The target is a ubiquitin-like domain-containing protein from Saprospirales, possibly a single domain of it.

Target sequence: MSTNSEVINITVRIMPSGDELEVELPIYSTGREIKEELLTAEVAPRTDPEGQPYVYDLIFKRKNMPIGDNKTLFDLEIENGDTLYLAPRLVPGTF

Starting nanobody binder, numbered sequentially along its chain: QVQLVESGGGLVQPGRSLRLSCAASGYTISSGPNAWYRQAPGKQRELVASISSRGIKIYADSVKGRFTISRDNGKNTVYLQMNSLKPEDTAVYYCNVDSGKYWGQGTQVTVSS

This is the structural model for those sequences.
């Protein structure tokens, strides 16, 4: 395999707001890289209202599975037009 | 010292195009993420588009399919191609580099009949 990268266009839906972003990225981008760039672009809050950092997961909608930090879009067979969710992990309530 | 100079703004009619440029000096744009933000009067600044050092491009839903971010490393310049402009795109557009550390002074885009 001599080809190093191909770009695809996906939608990222920010949870819980439901805001959607168009993301164009190399198919060999990893879950970690995608999360880092989304947070750098400030499209989701880094901290909850109490000042605690959110931990985000990327979730591949079509197969309903999380994207591991070291997995690429190529590994998961993600295609143009697929949707990923950027979702904060639920923190156990201290109600 | 880092300087960012935006240009290319102006008054245009709906449906027209503009291309914004952000020329950087004192900072190599390929070394970090670059972005365009906009702020309309009375509103909070919002992301329009970003491009990472690794080539990941992110677009706000409101501009997808109409705007394209790019850069020319040889000219150390970031671009925003804005097609099919709408009155809702009226704002001051700011370029930003190094994850929000450096900002330009802004260029006004006004879309009005």
């Amino acid at each position: 395999m001599s080809t190093n990268s191909e770009v695809i266009n996906i939608t990222v839906r920010i949870m819980p707001s439901g805001d959607e972003l168009e993301v164009e990225l190399p198919i060999y981008s990893t879950g970690r890289e995608i999360k880092e760039e989304l947070l750098t672009a400030e499209v989701a809050p880094r901290t909850d209202p109490e000042g605690q950092p959110y931990v985000y997961d990327l979730i591949f909608k079509r197969k309903n599975m999380p994207i591991g930090d070291n997995k690429t879009l190529f590994d998961l067979e993600i295609e143009n037009g697929d949707t990923l969710y950027l979702a904060p992990r639920l923190v156990p309530g201290t109600f | 010292q880092v300087q960012l100079v935006e240009s290319g703004g102006g008054l245009v009619q709906p449906g027209r195009s503009l291309r914004l440029s952000c020329a950087a000096s004192g900072y190599t744009i390929s070394s970090g993420p670059n972005a365009w933000y906009r702020q309309a009067p009375g509103k909070q600044r919002e992301l329009v588009a970003s491009i990472s050092s690794r080539g990941i491009k992110i677009y706000a839903d409101s501009v997808k399919g109409r705007f394209t971010i790019s850069r020319d490393n040889g000219k150390n310049t970031v671009y925003l191609q804005m097609n099919s402009l709408k009155p809702e795109d009226t704002a001051v557009y700011y370029c930003n580099v190094d994850s929000g550390k450096y900002w330009g002074q802004g260029t006004q885009v006004t879309v009005s009949s």

Every structure and binding outcome here is a computed prediction, and none comes from an experiment.

## Variant 1

Problem: Are the binder replacements Ser50→Asp and Ser52→Leu in CDR2, with Ser99→Arg in CDR3, likely to hurt the interaction?

Solution: Yes, the predicted loss is large, and no reliable pose emerges. Ser52 originally rests against target Glu37, while Ser50 and Ser99 graze target Ala41 and Thr40. Larger side chains may crowd this helix. The starting design remains the template, the best design so far.

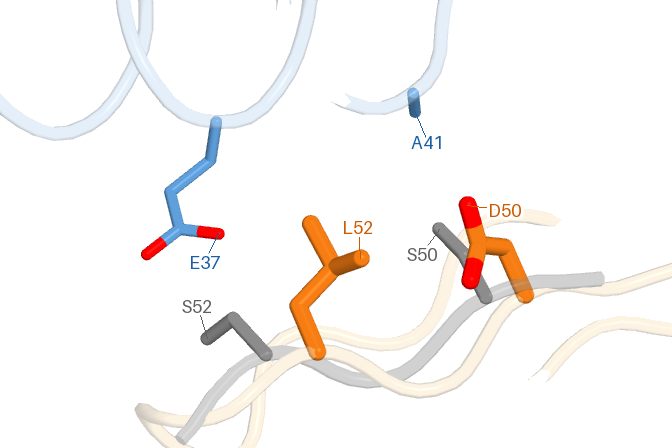
Ser52→Leu and Ser50→Asp near target Glu37 and Ala41, with old side chains gray, new ones orange and target residues blue. The close-ups each come from a single predicted structure, whose polar contacts are dashed; the discussion ignores those that don't recur across predictions.

## Variant 2

Problem: Does the binder gain or lose affinity with Arg54→Tyr and Tyr59→Phe in CDR2?

Solution: It gains predicted affinity and becomes the template. Tyr54 packs against target Glu33 without arginine's salt bridge, and Phe59 keeps the backbone hydrogen bond to target Glu22. Elsewhere, binder Leu47, Ser50 and Ile56 gain contacts with target Ala41, Glu37 and Ser29, respectively. Neither replacement can be credited alone.

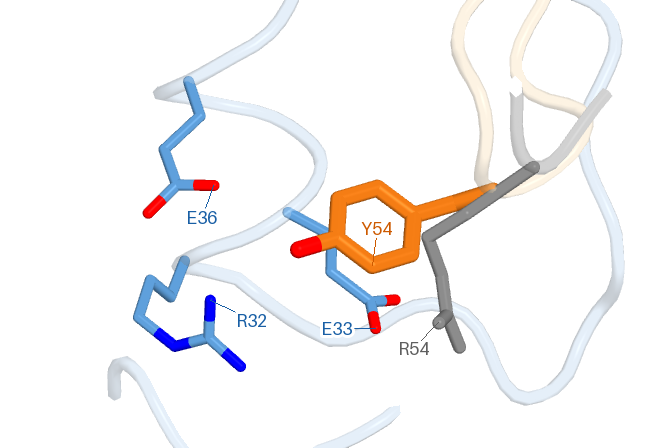
Arg54→Tyr near target Arg32, Glu33 and Glu36.

## Variant 3

Problem: Do Asn34→Ser in CDR1, with Tyr54→Arg and Ile56→Val in CDR2, make a weaker binder?

Solution: No, a stronger one is predicted, and all three carry forward. Arg54 forms salt bridges with target Glu33 and Glu37, and binder Ser52 gains a hydrogen bond to Glu37. The smaller Val56 touches fewer target residues but retains Leu25 and Glu37. Position 34 makes no lasting contact either way. Better charge pairing may outweigh the contacts that binder Tyr37, Leu47 and Ser50 lose.

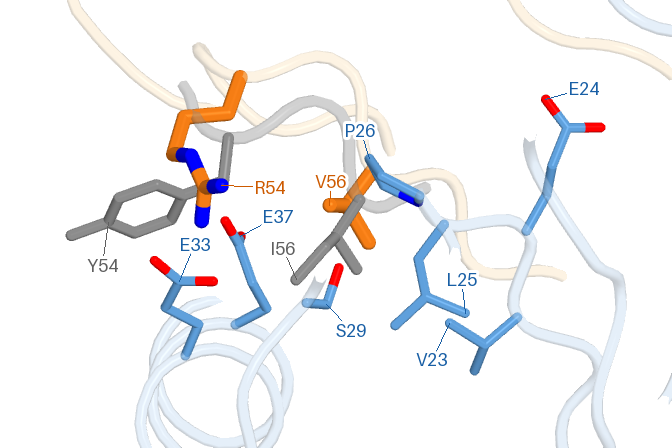
Ile56→Val and Tyr54→Arg near target Leu25, Glu33 and Glu37.

## Variant 4

Problem: Would Arg54→Tyr with Phe59→Val bind better or worse than the template?

Solution: Far worse, by prediction, with no dependable pose. Tyrosine cannot form Arg54's salt bridges, though variant 2 accommodates it. Phe59 bonds to target Glu22 through its backbone, which valine could also do, so any role for the lost ring is conjecture.

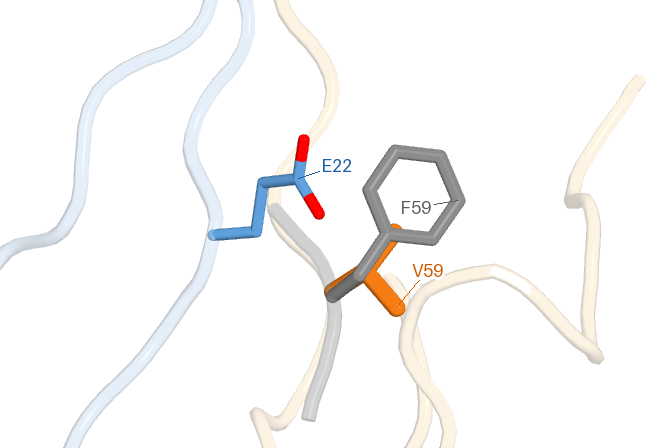
Phe59→Val beside target Glu22.

## Variant 5

Problem: Does binding rise after Pro33→Gly in CDR1 and Ser50→Thr in CDR2?

Solution: No, predicted binding stays about flat, and the template is kept. Glycine gives up proline's packing against target Thr40, while Thr50, like serine, only brushes target Ala41. Both original contacts appear to be minor.

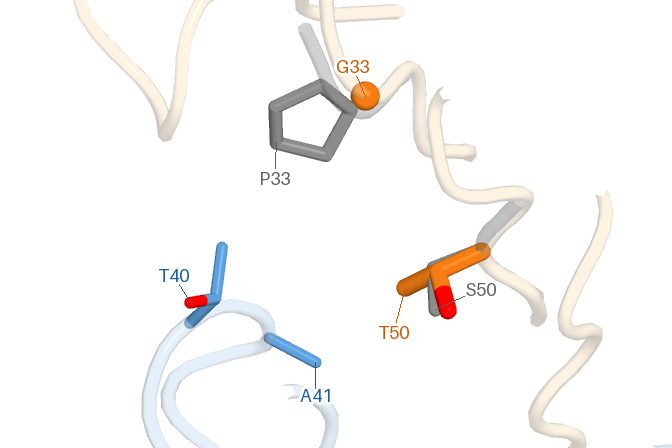
Pro33→Gly and Ser50→Thr near target Thr40 and Ala41.

## Variant 6

Problem: Are Ser52→Tyr and Arg54→Tyr likely to hurt the interaction?

Solution: Yes, they are expected to hurt it badly. Tyr52 trades serine's hydrogen bond for packing on target Glu37, Thr40 and Ala41. Tyr54 touches target Glu33 and Glu37, bonding to the latter through its backbone, but both salt bridges vanish. Binder Pro33 and Ile58 also lose target Thr40 and Leu38, suggesting that the rings shift the fit.

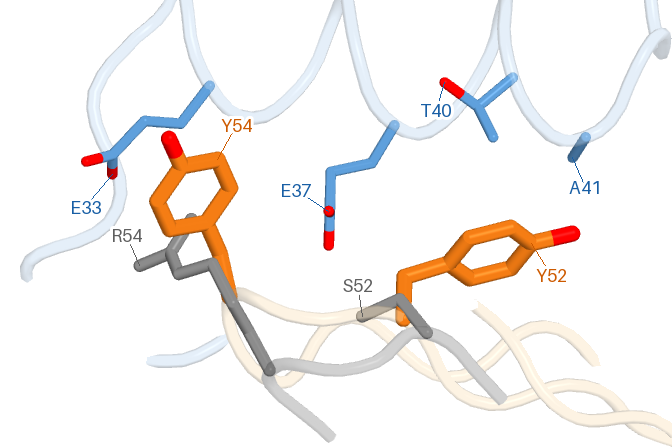
Arg54→Tyr and Ser52→Tyr near target Glu33, Glu37, Thr40 and Ala41.

## Variant 7

Problem: Does Ser52→Thr gain or lose affinity compared with the template?

Solution: It loses predicted affinity and is set aside. Threonine keeps the hydrogen bond to target Glu37 and adds packing there, while binder Ile58 picks up target Val43. These gains don't explain the loss, but perhaps even one extra methyl group fits awkwardly.

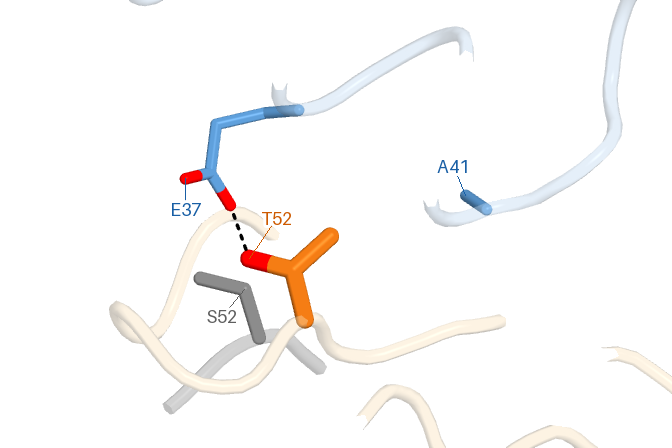
Ser52→Thr beside target Glu37 and Ala41.

## Variant 8

Problem: Do Arg54→Thr, Ile58→Met and Ser99→Leu make a weaker binder?

Solution: Yes, a much weaker one is predicted, without a credible pose. Threonine removes Arg54's charge, and flexible methionine replaces the branched Ile58, which sits against hydrophobic target Leu21, Val23 and Leu38. Ser99 only skims target Thr40 and Glu42. The effects cannot be separated.

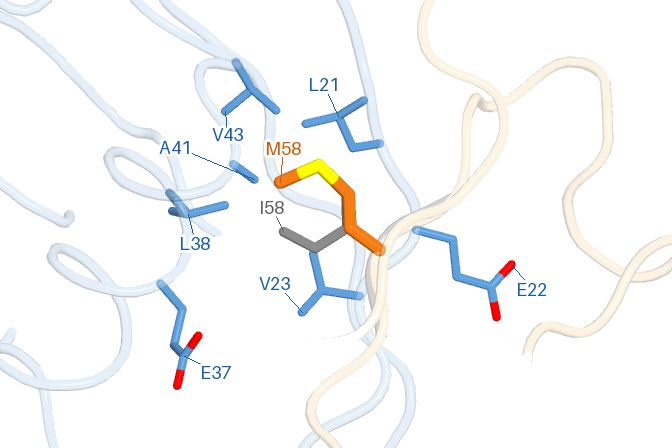
Ile58→Met, laid onto the template's pose, near target Leu21, Val23 and Leu38.

## Variant 9

Problem: Would Val56→Pro, Ile58→Lys and Phe59→Tyr bind better or worse?

Solution: Far worse in the model, which finds no convincing pose. Lysine would bring a charge into Ile58's hydrophobic patch. Proline, replacing valine's contact with target Leu25 and Glu37, could distort the backbone just before binder Lys57 pairs with target Glu24. Tyr59 seems less suspect, since the starting design has it.

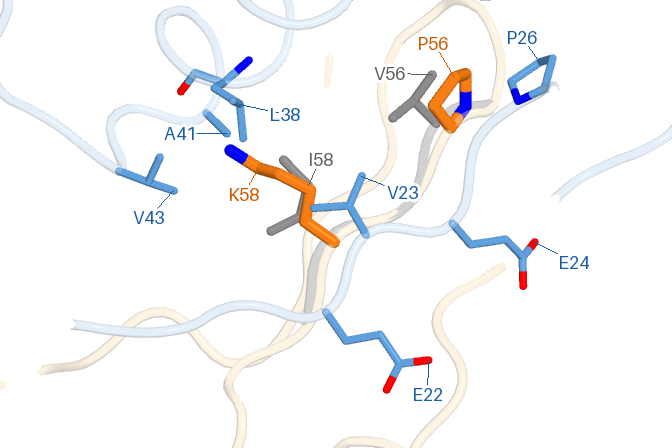
Ile58→Lys and Val56→Pro, overlaid on the template's pose, near target Val23, Glu24 and Leu38.

## Variant 10

Problem: Does binding rise after Arg54→Ser?

Solution: No, computed binding falls sharply. Two salt bridges give way to one hydrogen bond with target Glu37. Serine is uncharged and apparently too short to reach target Glu33, which both arginine and tyrosine contact.

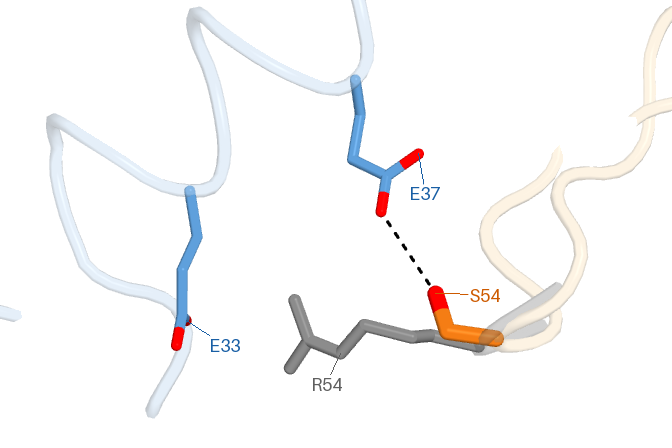
Arg54→Ser near target Glu33 and Glu37.

## Variant 11

Problem: Are Ser50→Leu, Arg54→His and Ile58→His likely to hurt the interaction?

Solution: Yes, the predicted harm is severe, and the pose is unresolved. Leucine adds bulk beside target Ala41, mostly neutral histidine is a poor substitute in Arg54's salt bridges, and His58 would put a polar ring against hydrophobic residues. Any of these could contribute.

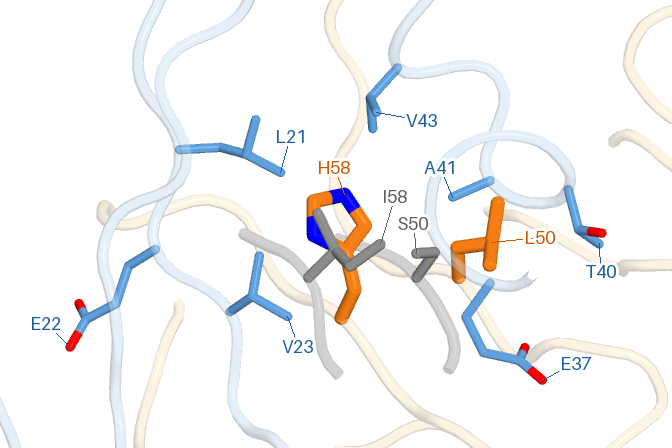
Ile58→His and Ser50→Leu near target Leu21, Val23 and Ala41.

## Variant 12

Problem: Does the binder gain or lose affinity with Ile58→Leu and Phe59→Leu?

Solution: It loses a great deal of predicted affinity. Leu58 still touches target Val23 and Leu38 but misses Leu21, while Leu59 preserves the backbone bond to target Glu22. Both positions stay hydrophobic, so shape probably matters at one or both.

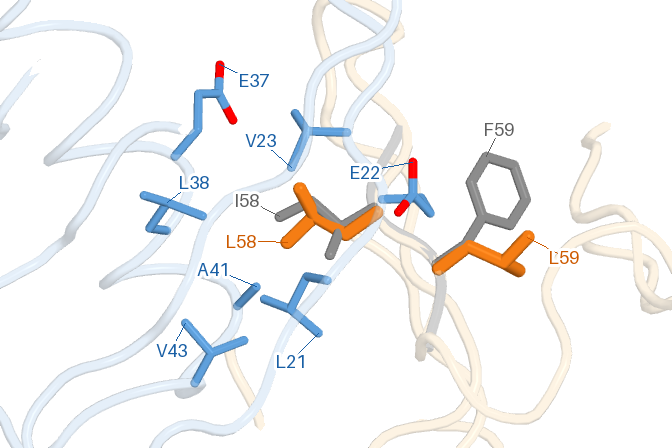
Ile58→Leu and Phe59→Leu near target Leu21, Glu22, Val23 and Leu38.

## Variant 13

Problem: Does Val56→Leu make a weaker binder?

Solution: Yes, far weaker in the prediction. Leucine keeps target Leu25 and Glu37 and also reaches Val23, but binder Arg54 loses its salt bridge to Glu37. Leucine's shape may disturb that pairing, so extra packing comes at a neighbor's expense.

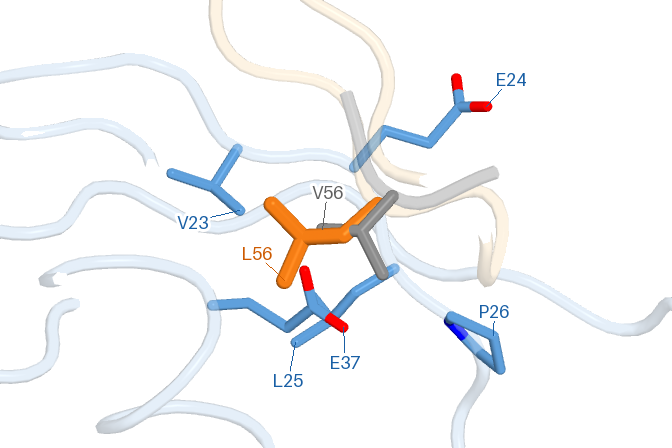
Val56→Leu near target Val23, Leu25 and Glu37.

## Variant 14

Problem: Would Pro33→Leu bind better or worse than the template?

Solution: Better, by prediction, and it becomes the new template. Proline touches only target Thr40, whereas leucine also packs against Ala41. Its longer nonpolar side chain plausibly covers the methyl groups at this end of the helix.

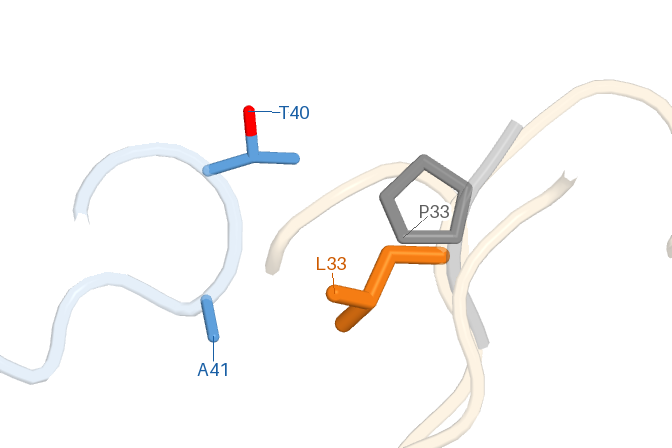
Pro33→Leu beside target Thr40 and Ala41.

## Variant 15

Problem: Does binding rise after Ser52→His?

Solution: No, modelled binding drops steeply. Histidine keeps a hydrogen bond to target Glu37 and adds packing, so the contacts alone give no explanation. As with threonine, the site seems to have little room for anything beyond serine.

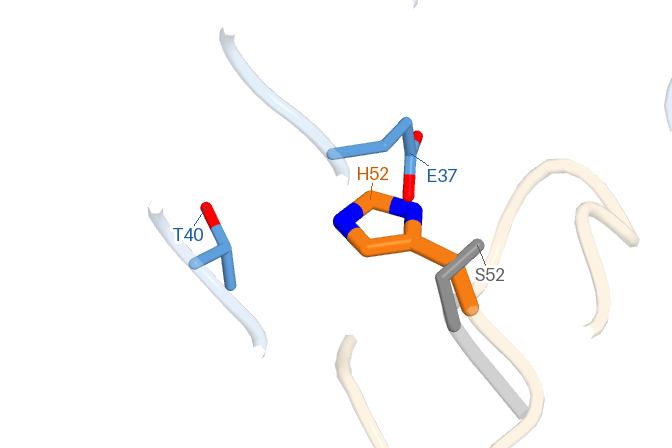
Ser52→His near target Glu37 and Thr40.

## Variant 16

Problem: Are Arg54→Gly, Lys57→Arg and Ser99→Tyr likely to hurt the interaction?

Solution: Yes, a large loss is predicted, with no trustworthy pose. Glycine deletes Arg54's salt bridges, a likely cause given variant 10. Arginine retains the charge that CDR2's Lys57 offers target Glu24, and tyrosine enlarges a marginal contact, but neither is tested alone. The template stands.

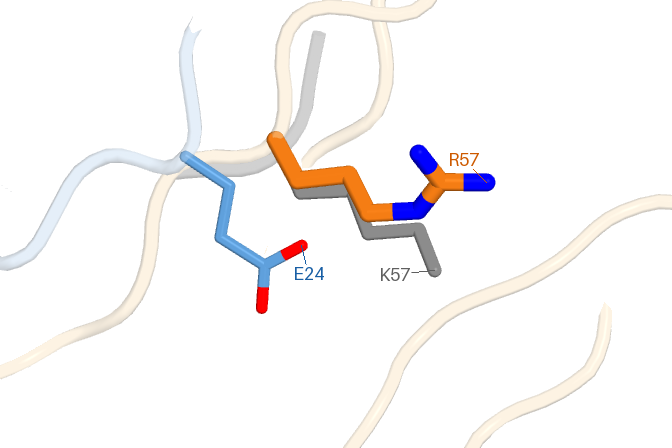
Lys57→Arg beside target Glu24.

## What the target wants

The best design is variant 14, carrying Pro33→Leu, Asn34→Ser, Ile56→Val and Tyr59→Phe. It has a confidently modelled interface and is predicted to bind far better than the start.

Its sequence: QVQLVESGGGLVQPGRSLRLSCAASGYTISSGLSAWYRQAPGKQRELVASISSRGVKIFADSVKGRFTISRDNGKNTVYLQMNSLKPEDTAVYYCNVDSGKYWGQGTQVTVSS

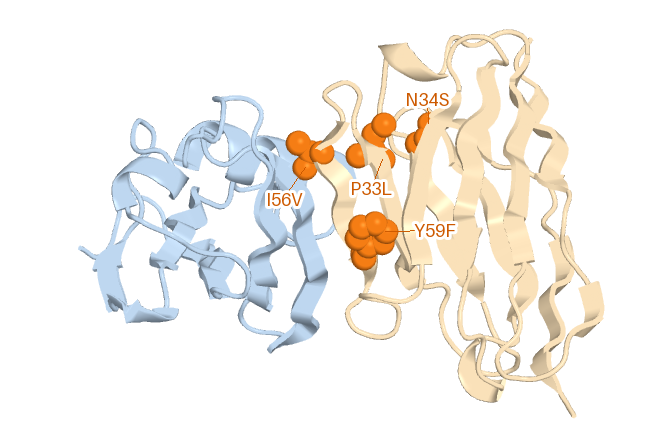
The final complex, with the target pale blue, the binder pale orange and side chains that differ from the start as orange spheres.

The predictions favor a binder that pairs its backbone with the target's strand, through CDR2 Lys57 and Phe59 and framework Asp61, bonded to target Glu24, Glu22 and Glu20, respectively. Binder Lys57 adds a salt bridge to Glu24, and Lys64 packs on Glu22.

Against the acidic helix, they favor a long, positive Arg54 for target Glu33 and Glu37, and a small Ser52 hydrogen bonding to Glu37. Nonpolar side chains complete the fit: Val56 on target Leu25, Ile58 on Leu21 and Val23, and Leu33 on Thr40 and Ala41.

They argue against enlarging binder position 52, putting serine at 54 or putting leucine at 56. Replacing Ile58 or losing the aromatic ring at 59 also looks risky, though both are tested only alongside other replacements.